Variants of a minibinder against a phage gp6-like head-tail connector protein

The site on this target, a phage gp6-like head-tail connector protein from Alcaligenaceae, poses a problem of mixed chemistry. Its helices present methionine, leucine and phenylalanine side chains alongside glutamine, serine, asparagine and lysine. A binder has to cover the nonpolar surface while leaving the polar groups with either a partner or access to water.

Target sequence: MLRLIEPIGDELISLEEAVAQVKADGDIEEENTYIEQVLIPGARGIAEEITGSILRKGIYKETIVSGKSLSKGNITKIESVLSGGVPVAFQHHMVAKRSVIIAEQVSSASLLEVQFEAGFDRETCPAQLRSWLLMVIGFMYKDRDLTSKDTKIRNLDFLLSSFTVPSGF

Starting binder, 73 residues: SFSAETIEALRSNVLAAKDPFGLTDADVDSVVDKAVAENAGGDSDNEEDVDRALDSVLKHLKPAVERAERHNQ

Structure prediction before any mutation:
């Protein structure tokens, strides 16, 4: 279905930013590894689930029926559209924050393989998203087993609203 | 009541929103003060009390950020 072909660049939150946020020592390798490999990608994964959008810049591929939307929001560039392995001309329309791909001169029942760029890099990452990520990293660092994270996330949902797409059609 | 250390910990949890949205130190302190007042009688040694105070901080953060966004438009 949707799959990542290749990430572009680093995570949206650097290790240095996350260490500063949680006031960690910065010299403890095990803590740095936990922050970098668990907390940072974990916070991003939660944001991606909530928003229905791709947040980390990369090249992605998805198979859809012509005229249907891609499954996630935040598409920046359509690189190619193939029908039966052959490049086809297409139109890209934005409908309710989702990308709809219509292949030209192809039957309406045809499956399309769409390759595209999506997500933010550190320069394009919105302030709301950066703040959300940092605060959630802090919560996760402070209380690794706390089930009340859902309440804190709900109190911060206003920071994610502009990246949130409706459920697909 | 909450100790000075606990109040500072509450503040530090939301400092990530200060500079990106042009909040002042006073704006952040106001958010924390409202949360502490809303949770008067809380005990710094009670994890549930501190957790509720943090939820209150996040709740009050929203209008502060929205005010700051309006001034920046």
């Amino acid at each position: 279905m949707l799959r990542l072909i290749e990430p572009i660049g680093d995570e949206l939150i650097s290790l240095e930013e996350a260490v500063a946020q949680v006031k960690a020592d910065g010299d403890i390798e095990e803590e740095n590894t936990y922050i970098e490999q668990v907390l940072i990608p974990g916070a991003r994964g939660i944001a991606e689930e909530i928003t229905g959008s791709i947040l980390r810049k990369g090249i992605y591929k998805e198979t859809i029926v012509s005229g249907k939307s891609l499954s996630k929001g935040n598409i920046t560039k359509i690189e190619s559209v193939l029908s039966g392995g052959v490049p086809v001309a297409f139109q890209h329309h934005m409908v309710a924050k989702r990308s709809v791909i219509i292949a030209e001169q192809v039957s309406s029942a045809s499956l399309l393989e769409v390759q595209f760029e999506a997500g933010f890099d550190r320069e394009t990452c919105p302030a709301q998203l950066r703040s959300w990520l940092l605060m959630v990293i802090g919560f996760m660092y402070k209380d690794r087993d706390l089930t009340s994270k859902d309440t804190k996330i709900r109190n911060l949902d206003f920071l994610l609203s502009s990246f949130t797409v409706p459920s697909g059609f | 009541s909450f100790s000075a250390e606990t109040i500072e910990a509450l503040r530090s949890n939301v400092l990530a929103a200060k500079d990106p949205f042009g909040l002042t130190d006073a704006d952040v302190d106001s958010v924390v003060d409202k949360a502490v007042a809303e949770n008067a009688g809380g005990d710094s040694d009670n994890e549930e009390d501190v957790d509720r105070a943090l939820d209150s901080v996040l709740k009050h953060l929203k209008p502060a950020v929205e005010r700051a966004e309006r001034h920046n438009q």

The structures and the effects on binding described here are all computed, and none comes from an experiment.

In the starting model, the binder meets the target through helix 1, the loop after it, and helix 3. This design is the first reference. Each trial is built on the current reference and compared with it, and a variant predicted to bind better takes its place.

Trial 1 is Glu69Gln, in helix 3, where the glutamate forms a hydrogen bond with target Gln128. Predicted binding is essentially unchanged, and the reference stays. Gln69 has no lasting contact with the target. Elsewhere, binder Pro20 comes against target Ala127, while binder Asp55 loses its backbone hydrogen bond to target Asn155 and binder Leu61 leaves target Met135. The bond from Glu69 seems to contribute little, although the other shifts could mask its loss.

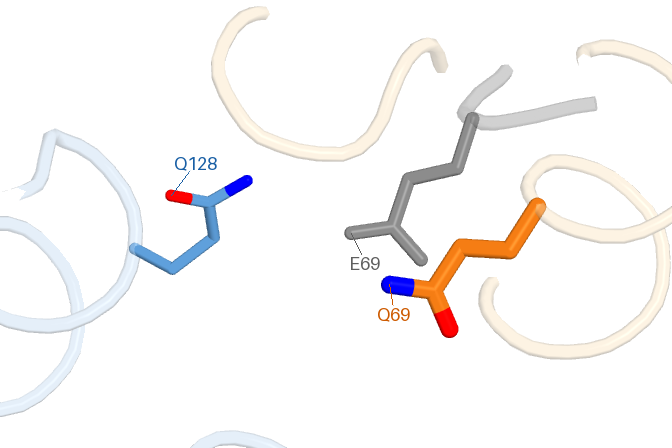
Glu69Gln beside target Gln128, with the old side chain in gray, the new one in orange and the target in blue. Each close-up shows one of several predicted models, with close polar atoms joined by dashes; the text goes by what most predictions agree on, which may be fewer bonds.

Trial 2 is Leu54Met/Leu58Ile, also in helix 3. Leu54 rests against target Lys152, and Leu58 sits among target Phe139, Lys152, Asn155 and Leu156. The pair is predicted to bind better and becomes the reference. Met54 now reaches Phe139, and Ile58 keeps Phe139, Asn155 and Leu156. Binder Pro20 settles against target Ala127 and Gln128, while helix 1 gives up some packing at Asn13, Val14 and Ala16. A flexible methionine and a differently branched neighbor may fit more closely around the target's aromatic ring, but neither mutation can be credited alone.

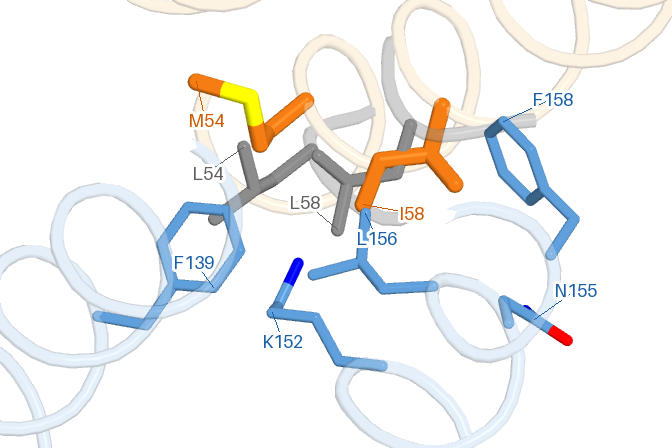
Leu54Met/Leu58Ile with target Phe139, Lys152, Asn155, Leu156 and Phe158.

Trial 3 is Ala16Met, in helix 1. The alanine engages the target through a backbone hydrogen bond to Ser131. This mutation is expected to enhance affinity greatly, and it is carried forward. Met16 retains the hydrogen bond and lays its side chain against target Gln21, Leu134 and Met135. Binder Met54 and Asp55 also gain packing against target Lys152. The likely explanation is that a long, pliable side chain covers a largely nonpolar patch that a methyl group leaves open.

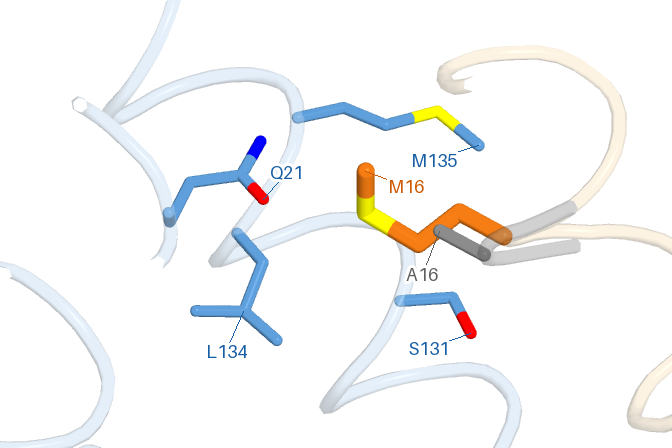
Ala16Met with target Gln21, Ser131, Leu134 and Met135.

Trial 4 is Asn13Trp/Lys62Val. Asn13, in helix 1, only grazes target Met135 and Phe139, and Lys62, in helix 3, lies against target Phe158. The variant underperforms by a wide margin in silico and is set aside. Trp13 contacts target Met135, Phe139 and Leu156, and Val62 still meets Phe158, so the contacts do not explain the drop. The indole may be too bulky, or valine, which is short and a poor helix former, may be a weak substitute for lysine. The two effects cannot be separated here.

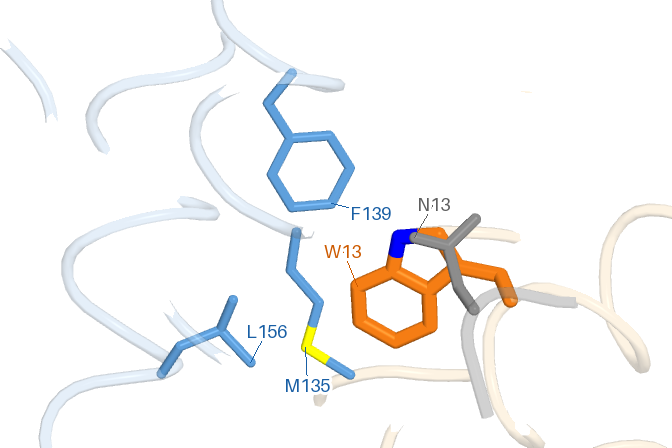
Asn13Trp with target Met135, Phe139 and Leu156.

Trial 5, Asn13Gln, adds a methylene to the amide side chain that skims target Met135 and Phe139. It is predicted to bind worse, so the reference is unchanged. Gln13 reaches Phe139, but binder Met54 and Asp55 lose their packing against target Lys152. Pushing a polar amide toward nonpolar surface may cost it water without supplying a replacement partner.

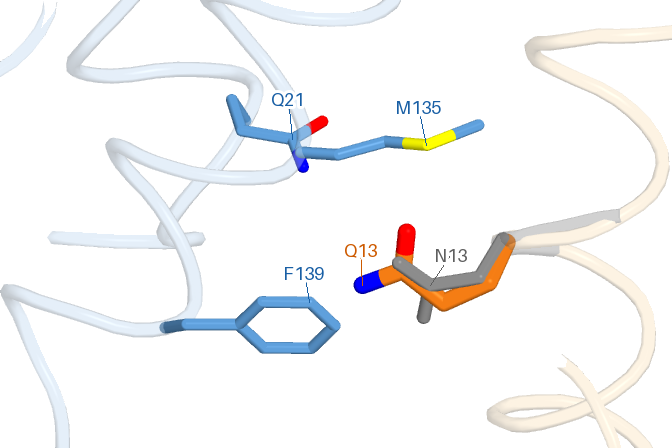
Asn13Gln with target Gln21, Met135 and Phe139.

Trial 6 is Pro20His, in the loop. The proline nestles against target Ala127 and Gln128, with a backbone hydrogen bond to the latter. The mutation is expected to reduce affinity sharply and is not kept. The variant cannot be placed reliably on the target, so the histidine's contacts are unknown. Proline restricts the backbone and offers a compact nonpolar ring, and the loop plausibly depends on one or both properties.

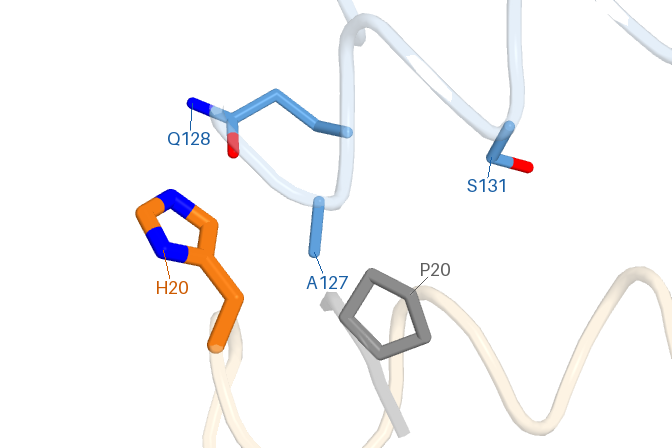
Pro20His with target Ala127, Gln128 and Ser131.

Trial 7 is Met16Phe, at the methionine that spans target Gln21, Leu134 and Met135. Predicted binding is much worse, and Met16 stays. Phe16 keeps Gln21 and the backbone bond to target Ser131 but misses Leu134 and Met135. Binder Met54, Asp55 and Ile58 also stop packing against target Lys152. Hydrophobicity alone appears insufficient here, probably because a rigid, flat ring cannot follow the surface as methionine does.

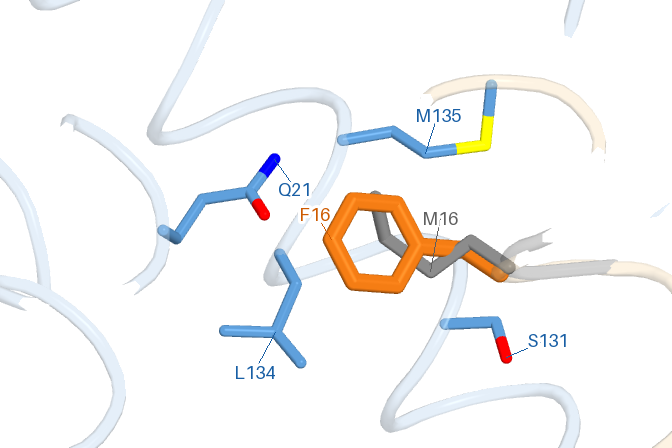
Met16Phe with target Gln21, Ser131, Leu134 and Met135.

Trial 8, Lys62Phe, replaces the lysine lying against target Phe158. In silico the variant severely underperforms the reference, which stands. No dependable bound arrangement emerges, so any explanation is tentative. Lysine can rest its methylenes on an aromatic ring while keeping its charge in water. Phenylalanine has neither that flexibility nor the polar tip, and two neighboring rings need not have room to stack.

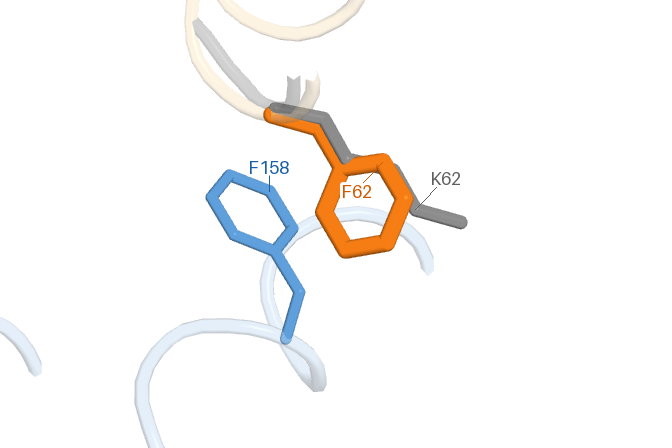
Lys62Phe near target Phe158, with the variant superimposed on the reference pose.

Trial 9 is Phe21Tyr/Ile58Val. Phe21, in the loop, touches target Gln128 and Leu159, while Ile58 touches target Phe139, Lys152, Asn155 and Leu156. The combination is predicted to bind far worse, and neither mutation is retained. Tyr21 keeps the ring's contacts and adds a hydrogen bond to the backbone of Leu159, whereas Val58 holds only Asn155 and Leu156. Binder Asn13 gains a hydrogen bond to target Gln21, but packing is lost between binder Met54 and Asp55 and target Lys152, and between binder Val65 and target Leu159. The new polar bonds apparently fail to offset a looser helix 3, though this trial alone cannot apportion the effect.

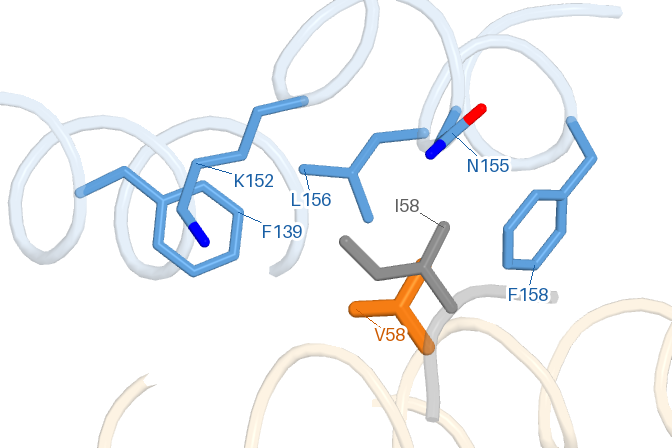
Ile58Val, from the paired mutations, with target Phe139, Lys152, Asn155, Leu156 and Phe158.

Trial 10 is Asp51His, in helix 3, where the aspartate forms a salt bridge with target Lys152. A large reduction in affinity is expected, so Asp51 remains. His51 makes only glancing contact with the lysine. Binder Asp55 loses its own salt bridge and packing there, and binder Met54 loses that contact too. A mostly neutral histidine cannot replace the negative charge, and the wider losses suggest that Asp51 holds Lys152 in position for its other partners.

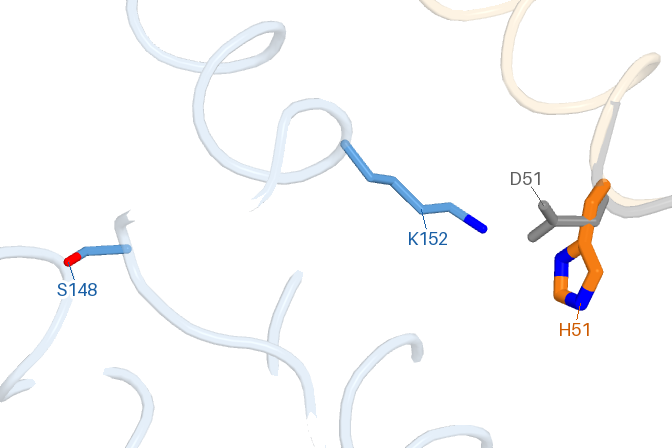
Asp51His with target Ser148 and Lys152.

Trial 11 is Phe21Tyr alone, at the ring that rests on target Gln128 and Leu159. It underperforms in silico and is not adopted. Tyr21 again keeps those contacts and bonds to the Leu159 backbone, while binder Met54, Asp55 and Ile58 lose packing against target Lys152. The hydroxyl may cost more to strip of water than its bond returns, or accommodating it may shift the binder slightly.

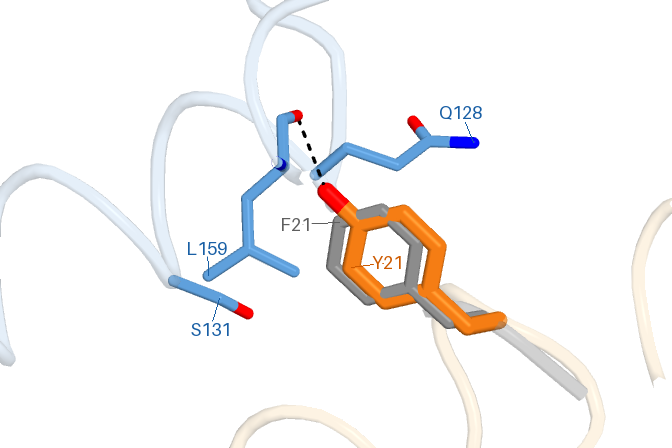
Phe21Tyr with target Gln128, Ser131 and Leu159.

Trial 12 is Ile58Val alone, removing one carbon from the side chain set among target Phe139, Lys152, Asn155 and Leu156. The variant is predicted to bind much worse, and Ile58 stays. Val58 no longer reaches Phe139 or Lys152, and the changes elsewhere repeat those of trial 9, including the lost packing at binder Met54, Asp55 and Val65. This mutation is therefore enough to produce a large drop like that of the pair. The shorter side chain probably leaves a gap in the middle of the helix 3 interface.

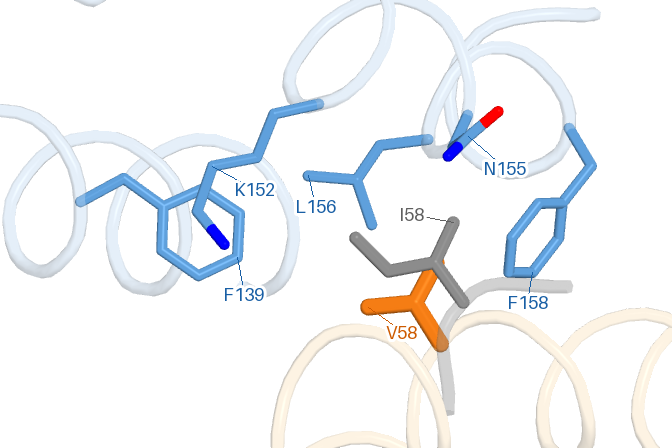
Ile58Val with target Phe139, Lys152, Asn155, Leu156 and Phe158.

Trial 13 is Asn13Phe, at the asparagine that brushes target Met135 and Phe139. It outperforms the reference in silico and replaces it. Phe13 sits against target Met135, Phe139 and Leu156, while binder Asp55 gives up its packing against target Lys152. A nonpolar ring likely suits this patch better than either amide does. Tryptophan reaches the same residues in trial 4, so that result may reflect its larger ring, the accompanying Lys62Val, or both.

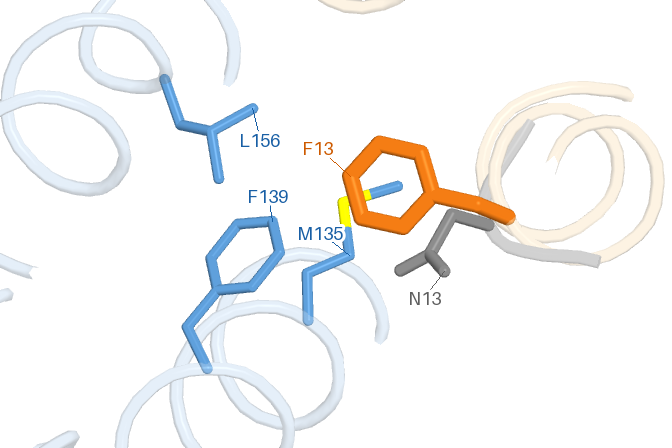
Asn13Phe with target Met135, Phe139 and Leu156.

Trial 14 is Lys34Arg, in helix 2, where the lysine has no persistent contact with the target. Expected affinity is about the same, and the reference keeps Lys34. Arg34 does not engage the target either, and exchanging one positive side chain for another outside the interface presumably alters little.

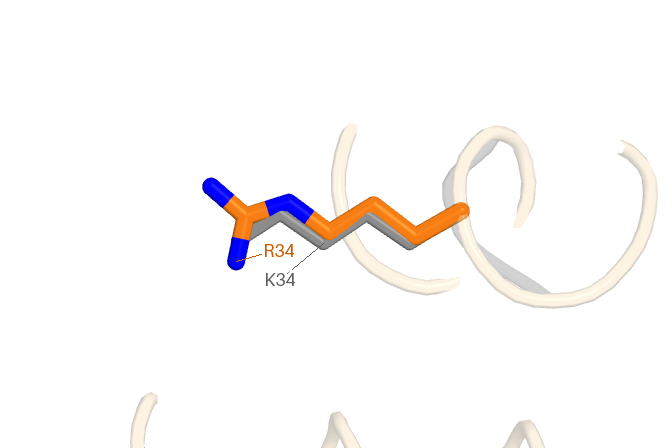
Lys34Arg, with no target residue near enough to be drawn.

Trial 15 is Ala17Met/Lys62Trp. Ala17, in helix 1, lightly touches target Met135, and Lys62 leans on target Phe158. Together the mutations are expected to reduce affinity greatly, and both are dropped. The modelled placement is too uncertain for contacts to be read. The result resembles that of Lys62Phe and fits a poor tolerance for rings at position 62, but crowding by Met17 could also contribute.

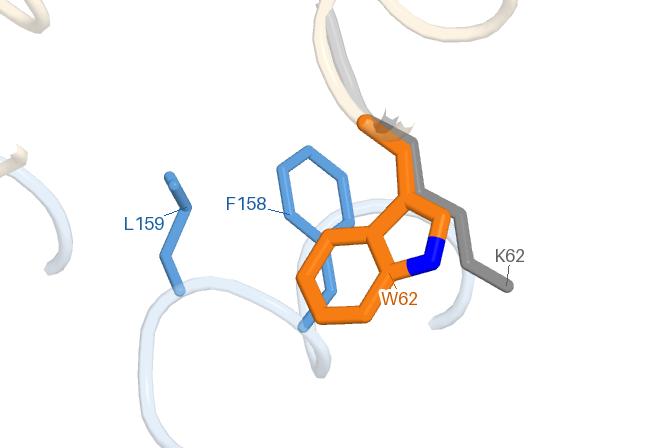
Lys62Trp near target Phe158 and Leu159, with the variant superimposed on the reference pose.

Trial 16, Phe13Tyr, adds a hydroxyl to the ring that contacts target Met135, Phe139 and Leu156. This variant is predicted to bind worse, so Phe13 is retained. Tyr13 keeps Met135 and Phe139 but loses Leu156. The hydroxyl's need for space and a polar partner may draw the ring out of its nonpolar seat.

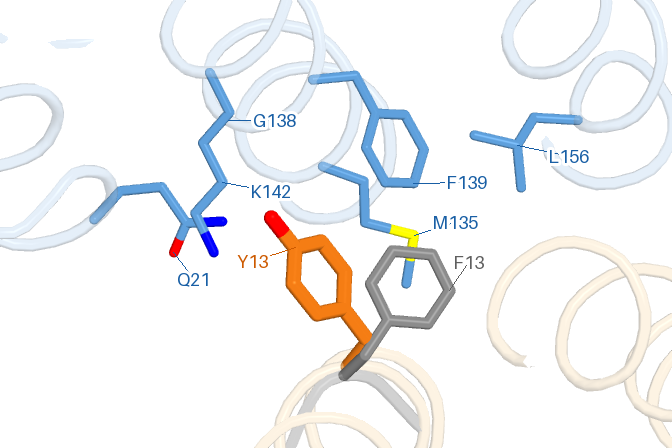
Phe13Tyr with target Gln21, Met135, Gly138, Phe139, Lys142 and Leu156.

The best design of the series is the variant from trial 13, which carries Asn13Phe/Ala16Met/Leu54Met/Leu58Ile. It is predicted to bind far better than the start, and its interface is modelled with confidence.

Final sequence: SFSAETIEALRSFVLMAKDPFGLTDADVDSVVDKAVAENAGGDSDNEEDVDRAMDSVIKHLKPAVERAERHNQ

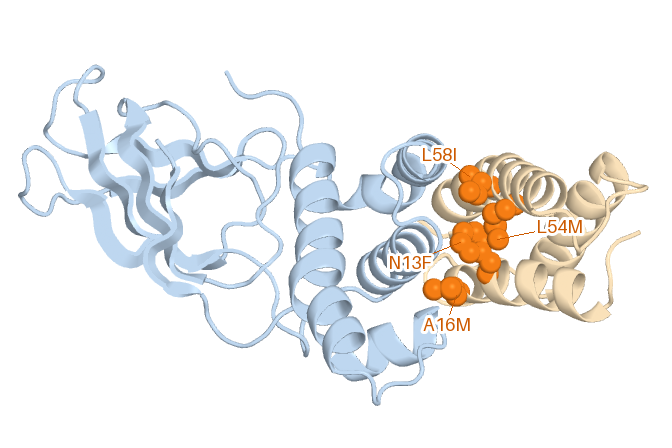
The whole final complex, with the target in pale blue, the binder in pale orange and the side chains that differ from the start as orange spheres.

The predictions favor a binder that covers the target's nonpolar surface with closely fitted side chains. On helix 1, that means phenylalanine at position 13, against target Met135, Phe139 and Leu156, and flexible methionine at 16, against target Gln21, Leu134 and Met135, with its backbone bonded to Ser131. In the loop, they favor proline at 20 against target Ala127 and Gln128, and phenylalanine at 21 against Gln128 and Leu159.

On helix 3, the favored arrangement has Met54 and Ile58, introduced together, meeting target Phe139, and acidic Asp51 and Asp55 pairing with target Lys152. Binder Leu61, Lys62 and Val65 cover target Phe158. Conservative mutations at binder positions 34 and 69 make little predicted difference.

The predictions disfavor an amide at 13, a ring hydroxyl at 13 or 21, an aromatic ring at 16 or 62, a shorter side chain at 58, and histidine in place of Pro20 or Asp51. Added bulk or an extra hydrogen bond is no assurance of better predicted binding here, where the fit of each side chain appears to matter more.